The target is a bacterial DUF4258 domain-containing protein.

Target sequence: MVARKPLTFTKHARDAVLERTLDLDWIEKTVWEPAWSHPDPTWPGVERRFRAIPEFGGRILRVACLENADEVRILTVFFDRDARAPT

Starting nanobody sequence: QLQLVESGGGLVQAGGSMRLSCAASGFIKINLMGWHRQAPGKQRELVAKINGEFPAYDDSVKGRFTISRDNTKNTVYLQMNSLKVEDTAVYYCAAILSGRGSNFDYWGQGTQVTVSS

Predicted complex (target, then binder):
Amino acid sequence: MVARKPLTFTKHARDAVLERTLDLDWIEKTVWEPAWSHPDPTWPGVERRFRAIPEFGGRILRVACLENADEVRILTVFFDRDARAPT
Amino acid sequence: QLQLVESGGGLVQAGGSMRLSCAASGFIKINLMGWHRQAPGKQRELVAKINGEFPAYDDSVKGRFTISRDNTKNTVYLQMNSLKVEDTAVYYCAAILSGRGSNFDYWGQGTQVTVSS
Repeated sequence: MVARKPLTFTKHARDAVLERTLDLDWIEKTVWEPAWSHPDPTWPGVERRFRAIPEFGGRILRVACLENADEVRILTVFFDRDARAPT
Repeated sequence: QLQLVESGGGLVQAGGSMRLSCAASGFIKINLMGWHRQAPGKQRELVAKINGEFPAYDDSVKGRFTISRDNTKNTVYLQMNSLKVEDTAVYYCAAILSGRGSNFDYWGQGTQVTVSS
């Protein structure tokens, strides 16, 4: 069984994680166990992954990331008030 | 519950160095640990904070201070180099528990750092 790739963070993503006090475990779960996902409408190869966070009132965390063979690179992370699970 | 215990403060000459330590007691997962300081007559301000992966610093201390964390012991360190008189303050260790929102709700008693010219 292959171990999960490391997550890496852009400077923008690191600043957001610390400024907004986002939990790294929430980000990992959203990356590896998203409730839903879709391609980013603007950036080729980038995916938006979503997960409701029970520990934080069920708010929906959005992670924009670019995955390759070596890593998952986190570009943006925040709670998306407008996100809705697909029906 | 969670208790934060600081050590390492004291008196130091300008240009000198000092290392602060903060140990967290308890078996509670900590999202973020950090150092704040309060100089006489000023509001308490963030100096540096760190999660399990990366730090952030106030601009006034970048390049001079280094925060590090021992994740296996829930201990955070602040290495302070090239100290200036304006770094004189009470330094507080603080923590944010996982799943507890975004506020530093757990604080140590503080340790005095005094930088003389």

All structures and effects on binding described here are a prediction model's estimates, presumably reasonable but not measured.

The first round tries E53Q/F54I/S102D, and predicted affinity is far lower. In the starting binder, Phe54 of CDR2 lies against the target's Phe9, Arg14, Val17, Leu18 and Leu24, while Glu53 touches target Leu24 and Ser102 of CDR3 touches target Thr21. The variant cannot be placed reliably. Losing the aromatic ring from this largely nonpolar patch is a plausible cause, though the three changes are not separated.

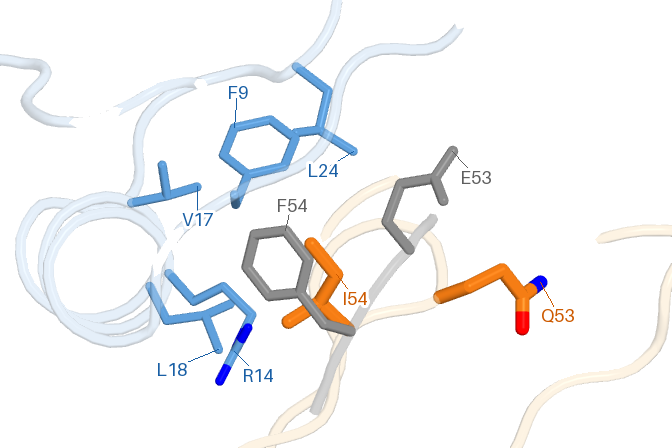
F54I and E53Q are overlaid on the earlier pose near target Phe9, Arg14, Val17, Leu18 and Leu24, with old side chains gray, new ones orange and target residues blue. In every panel, a dashed line is a polar contact in that particular model; the text follows the consensus of the predictions, so the two can differ.

With N31S, in CDR1, the nanobody is much less likely to bind, by the model. Its Asn31 hydrogen-bonds to the backbone of target Thr21 and rests against target Asp23. Serine yields no dependable pose, perhaps because it is too short to reach that backbone.

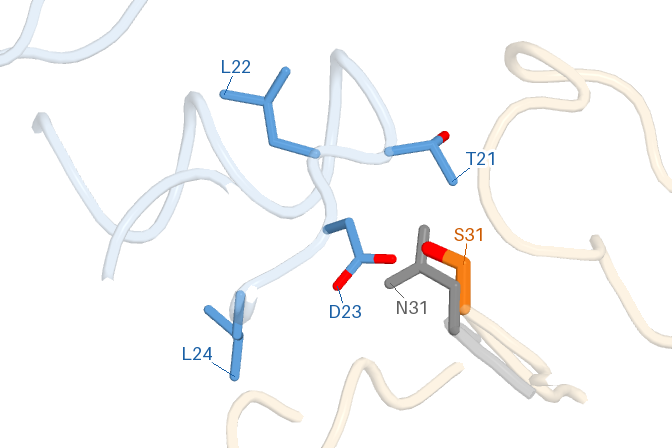
N31S is shown beside target Thr21, Leu22, Asp23 and Leu24.

S102T comes out ahead in the prediction and is carried forward. Like serine, threonine contacts target Thr21, but its extra methyl group may steady CDR3. Binder Leu32 now touches the same residue, the backbone of binder Gly101 hydrogen-bonds to it, and binder Lys29 gains a salt bridge with target Asp23, which loses its contact with binder Asn31.

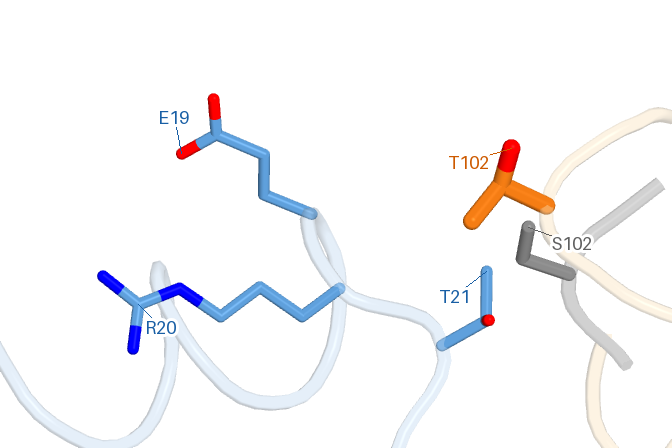
S102T is shown with target Glu19, Arg20 and Thr21.

P55T, in CDR2, is computed to be strongly unfavorable. Binder Pro55 only grazes target Leu18, so its contacts do not explain why the pose becomes uncertain. The rigid proline may help position the neighboring Phe54 in this version of the loop.

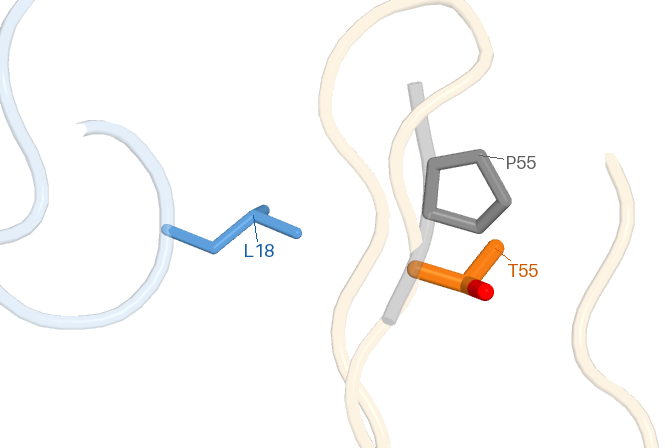
P55T appears next to target Leu18.

Predicted affinity falls sharply with K49Y. Binder Lys49, in CDR2, lies along target Leu18, whereas the tyrosine variant has no reliable placement. A broad ring may not fit where a slender, flexible chain does.

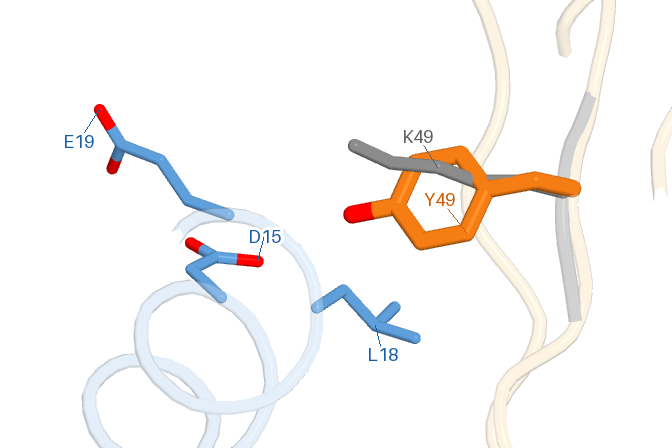
K49Y is overlaid on the earlier pose near target Asp15, Leu18 and Glu19.

F54Y comes out far behind in the prediction. It adds only a hydroxyl to the ring that covers the target's patch around Phe9, Val17 and Leu18, yet the model finds no convincing complex. The site probably lacks either room or a hydrogen-bonding partner for that group.

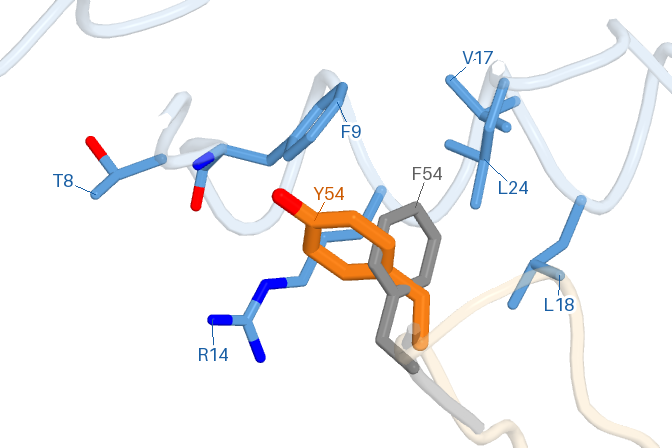
F54Y is superimposed on the earlier pose among target Phe9, Arg14, Val17, Leu18 and Leu24.

The next round, N51A in CDR2, gives lower predicted affinity. Binder Asn51 sits against target Leu18 and Leu24, whereas alanine merely brushes them and Val17. Binder Glu53 and Phe54 also lose target Leu24, and binder Leu32 loses target Thr21, although binder Lys29 gains contact with target Asp25. Alanine seems too small to fill the space.

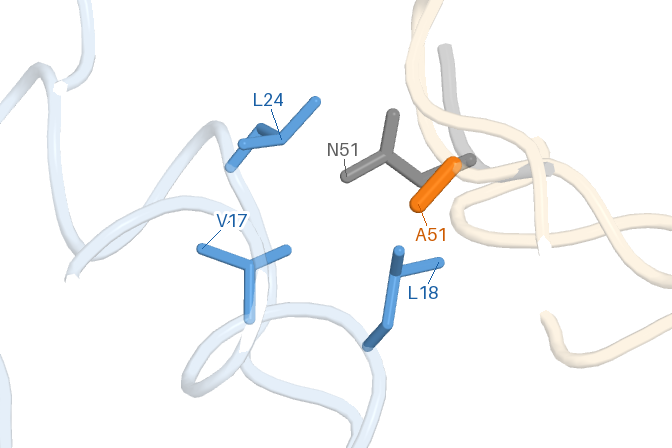
N51A is shown with target Val17, Leu18 and Leu24.

By the model, F54R makes binding far less likely. The phenylalanine's broad contact gives way to an uncertain pose. Arginine would bring a positive charge into a hydrophobic patch and close to the target's Arg14, both plausibly costly.

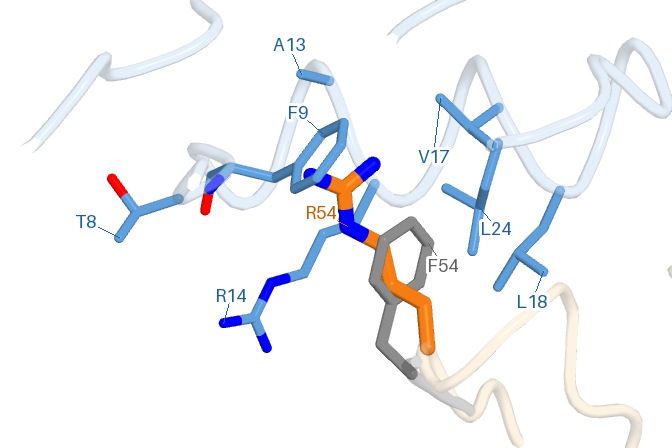
F54R is overlaid on the earlier pose near target Phe9, Arg14, Val17, Leu18 and Leu24.

N51M is computed to be highly unfavorable. Methionine reaches target Val17, Thr21, Leu22 and Leu24 but gives up Leu18. Binder Asn31 and Gly99 gain contacts with target Asp23, yet CDR1 loses its salt bridge to that residue, along with its hydrogen bond and packing at target Thr21. The long side chain may push the binder out of register.

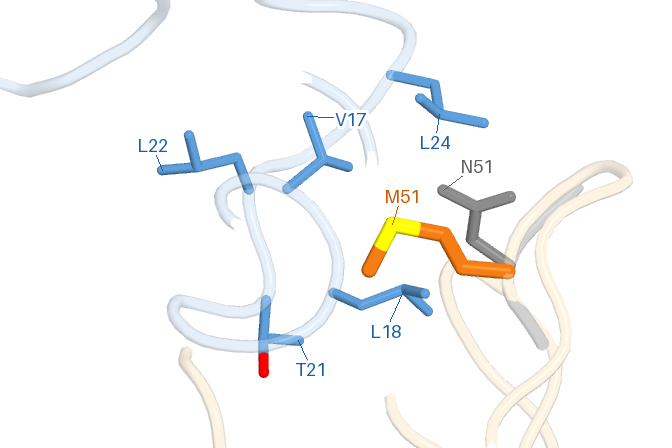
N51M is drawn among target Val17, Leu18, Thr21, Leu22 and Leu24.

In CDR3, S98Q/G99H/T102N lowers predicted affinity greatly. Beforehand, binder Ser98 hydrogen-bonds to target Asp23, Gly99 skims target Trp26, Glu55 and Phe56, and Thr102 contacts target Thr21. Afterward, no pose is trustworthy. Larger side chains may crowd the loop, but no single change can be blamed.

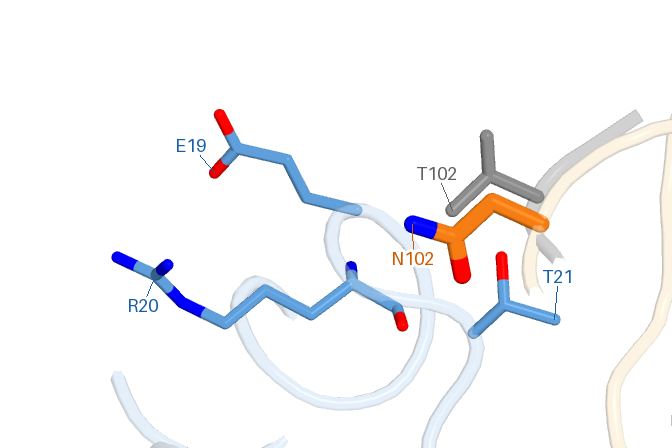
T102N is shown beside target Glu19, Arg20 and Thr21.

N51I/P55T/S98T has higher predicted affinity and becomes the best design so far. Binder Ile51 keeps the asparagine's contacts with target Leu18 and Leu24 and adds Val17 and Thr21, as might suit a compact hydrophobic side chain. Binder Thr98 retains the hydrogen bond to target Asp23 and also presses against it and Trp26, while Thr55 scarcely reaches target Leu18. Binder Thr102 moves from target Thr21 to Arg20, and binder Glu53 and Gly101 each lose a contact. P55T, unfavorable alone, is thus tolerated in this company.

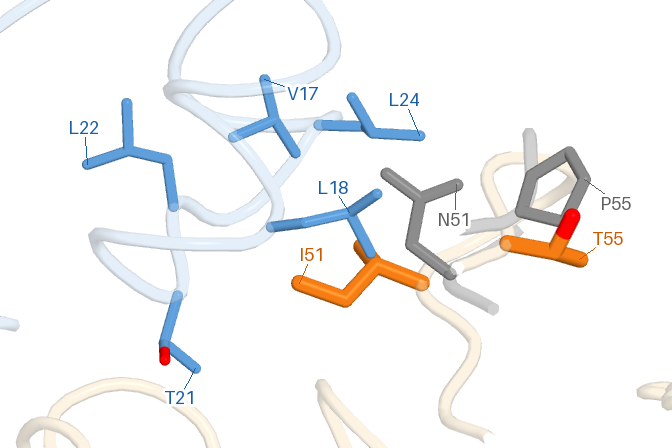
N51I and P55T are shown with target Val17, Leu18, Thr21, Leu22 and Leu24.

The reversal I51N falls far behind in the prediction. Without isoleucine against target Val17, Leu18, Thr21 and Leu24, the model cannot settle on a complex. This isolates binder Ile51 as important in this background, and suggests that its packing offsets the loss of Pro55.

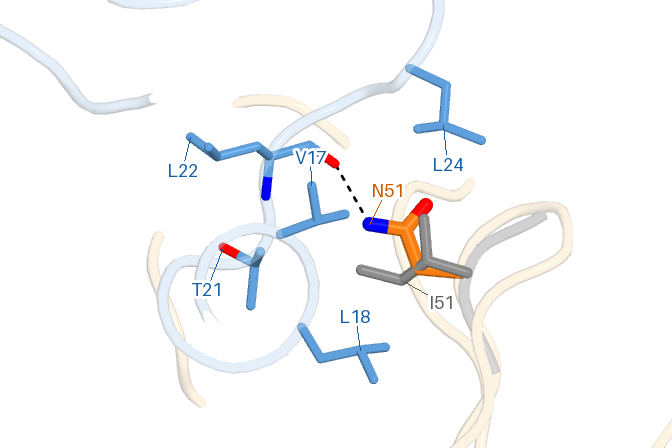
I51N appears among target Val17, Leu18, Thr21, Leu22 and Leu24.

G99M leaves the nanobody much less likely to bind, by the model. The glycine lies at the edge of target Trp26, Glu55 and Phe56, but methionine makes no lasting contact. Binder Thr98 loses its hydrogen bond to target Asp23 and Thr102 loses target Arg20, suggesting that the loop's shape depends on glycine.

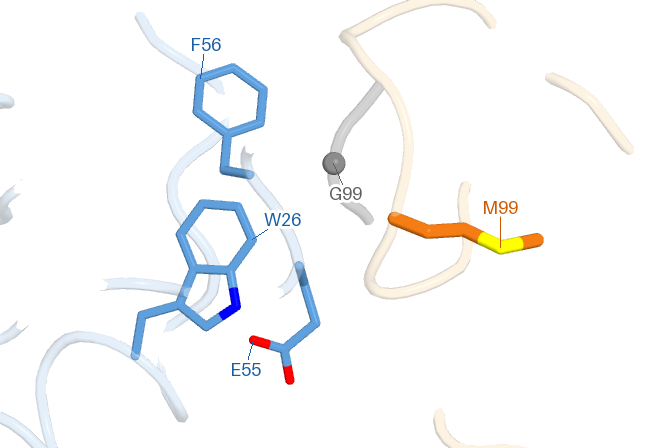
G99M is shown near target Trp26, Glu55 and Phe56.

L32A, in CDR1, is computed to be favorable and is kept. Leucine rests on target Thr21, which alanine hardly reaches. Binder Lys49 now hydrogen-bonds to that threonine, Ala56 meets target Leu18, and Asn31 exchanges its bond to the backbone of target Thr21 for one to Leu24. The smaller residue may let its neighbors settle better, despite lost contacts between binder Lys29 and target Asp23 and between binder Phe54 and target Leu24.

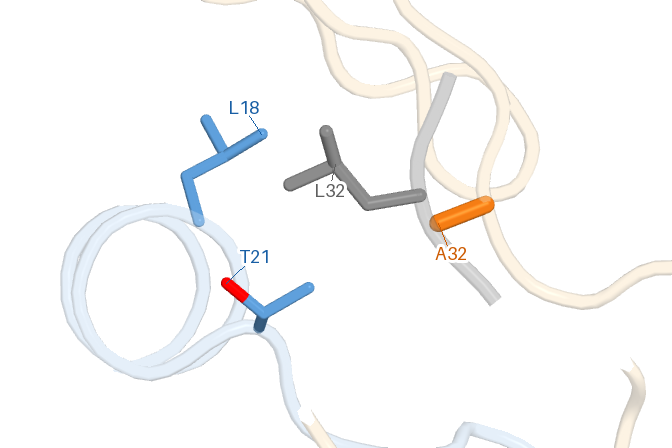
L32A is drawn with target Leu18 and Thr21.

Against this new best design so far, I51F/I96L/G99T has far lower predicted affinity. Before the changes, binder Ile51 fills the space by target Val17 and Leu24, Ile96 of CDR3 lightly touches target Thr21, and the Gly99 backbone hydrogen-bonds to target Asp23. The variant has no reliable pose. An oversized ring or the lost glycine could each be responsible.

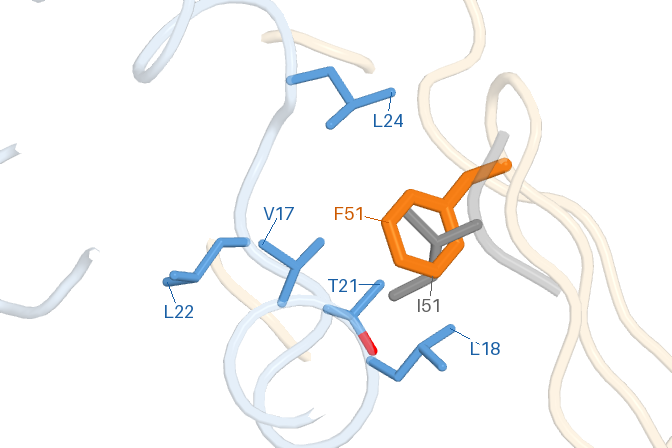
I51F is shown among target Val17, Leu18, Thr21, Leu22 and Leu24.

The prediction puts N31S/I51N/A56G far behind. The changes remove binder Asn31, which bonds to the backbone of target Leu22 and Leu24, together with Ile51 and Ala56, which both cover target Leu18. The resulting uncertain pose agrees with the separate rounds of N31S and I51N, while the effect of A56G remains unknown.

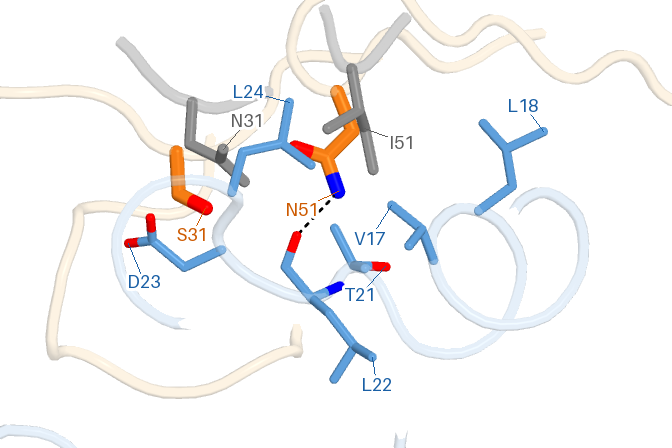
I51N and N31S appear with target Val17, Leu18 and Thr21 through Leu24.

G52D/I96V/R100Q is computed to be very unfavorable. Binder Asp52, in CDR2, and Val96 turn marginal contacts with target Leu24 and Thr21, respectively, into closer ones, while Gln100 loses the arginine's faint contact with target Asp23. These contacts hardly explain the result. Adding a negative charge and removing a positive one near the target's Asp23 and Asp25 may contribute.

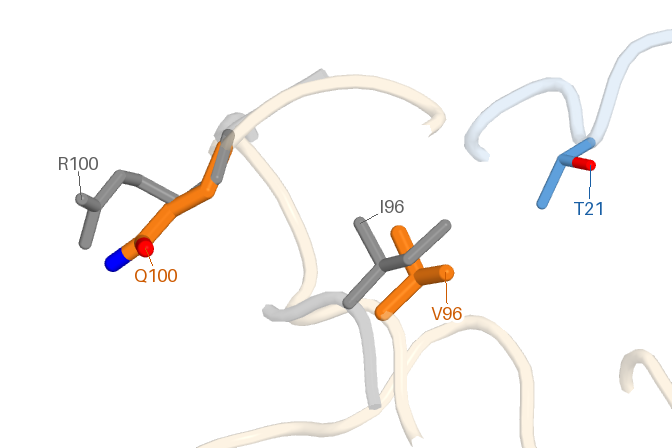
I96V and R100Q are shown with target Thr21.

With G99W, predicted affinity is much lower. The glycine's backbone bond to target Asp23 disappears, and tryptophan finds no stable partner. Binder Asn31 slips from the backbone of target Leu22 and Leu24 to that of Thr21, and target Leu24 contacts binder Phe54 instead of Ile51. Bulk here appears to shift the wider interface.

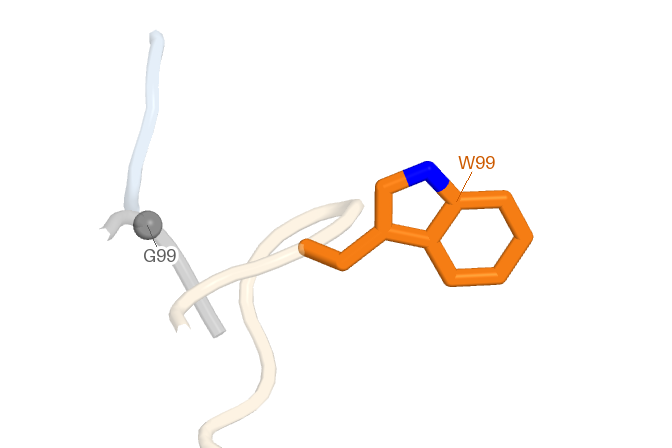
G99W is shown with the old binder overlaid on the new pose and no target residue near enough to draw.

The best design overall carries L32A/N51I/P55T/S98T/S102T. It comes out far ahead of the starting nanobody in the prediction, with a confidently modelled interface.

Final sequence: QLQLVESGGGLVQAGGSMRLSCAASGFIKINAMGWHRQAPGKQRELVAKIIGEFTAYDDSVKGRFTISRDNTKNTVYLQMNSLKVEDTAVYYCAAILTGRGTNFDYWGQGTQVTVSS

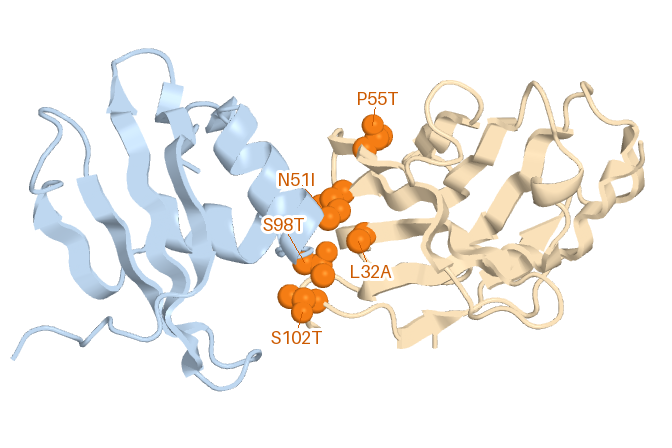
The whole final complex has the target in pale blue, the binder in pale orange and the side chains that differ from the start as orange spheres.

Against this target, the predictions favor a closely fitted hydrophobic CDR2, with Phe54 on target Phe9, Arg14, Val17 and Leu18, a branched Ile51 on target Val17, Leu18, Thr21 and Leu24, and Ala56 on target Leu18. Polar binder residues surround this core: Asn31 bonds to the backbone of target Leu22 and Leu24, Lys49 bonds to target Thr21 and the Leu18 backbone, and Lys29 pairs with target Asp25. Elsewhere the model prefers small binder residues, namely Ala32, Thr98 against target Asp25, Gly99 bonded through its backbone to target Asp23, and Thr102 against target Thr21 and Phe56.

In the binder, the predictions argue against a hydroxyl or positive charge at position 54, a tiny, long or polar side chain in place of Ile51, a shorter one at 31, a ring at 49 and bulk at 99. Replacing Pro55 is tolerated here only alongside Ile51.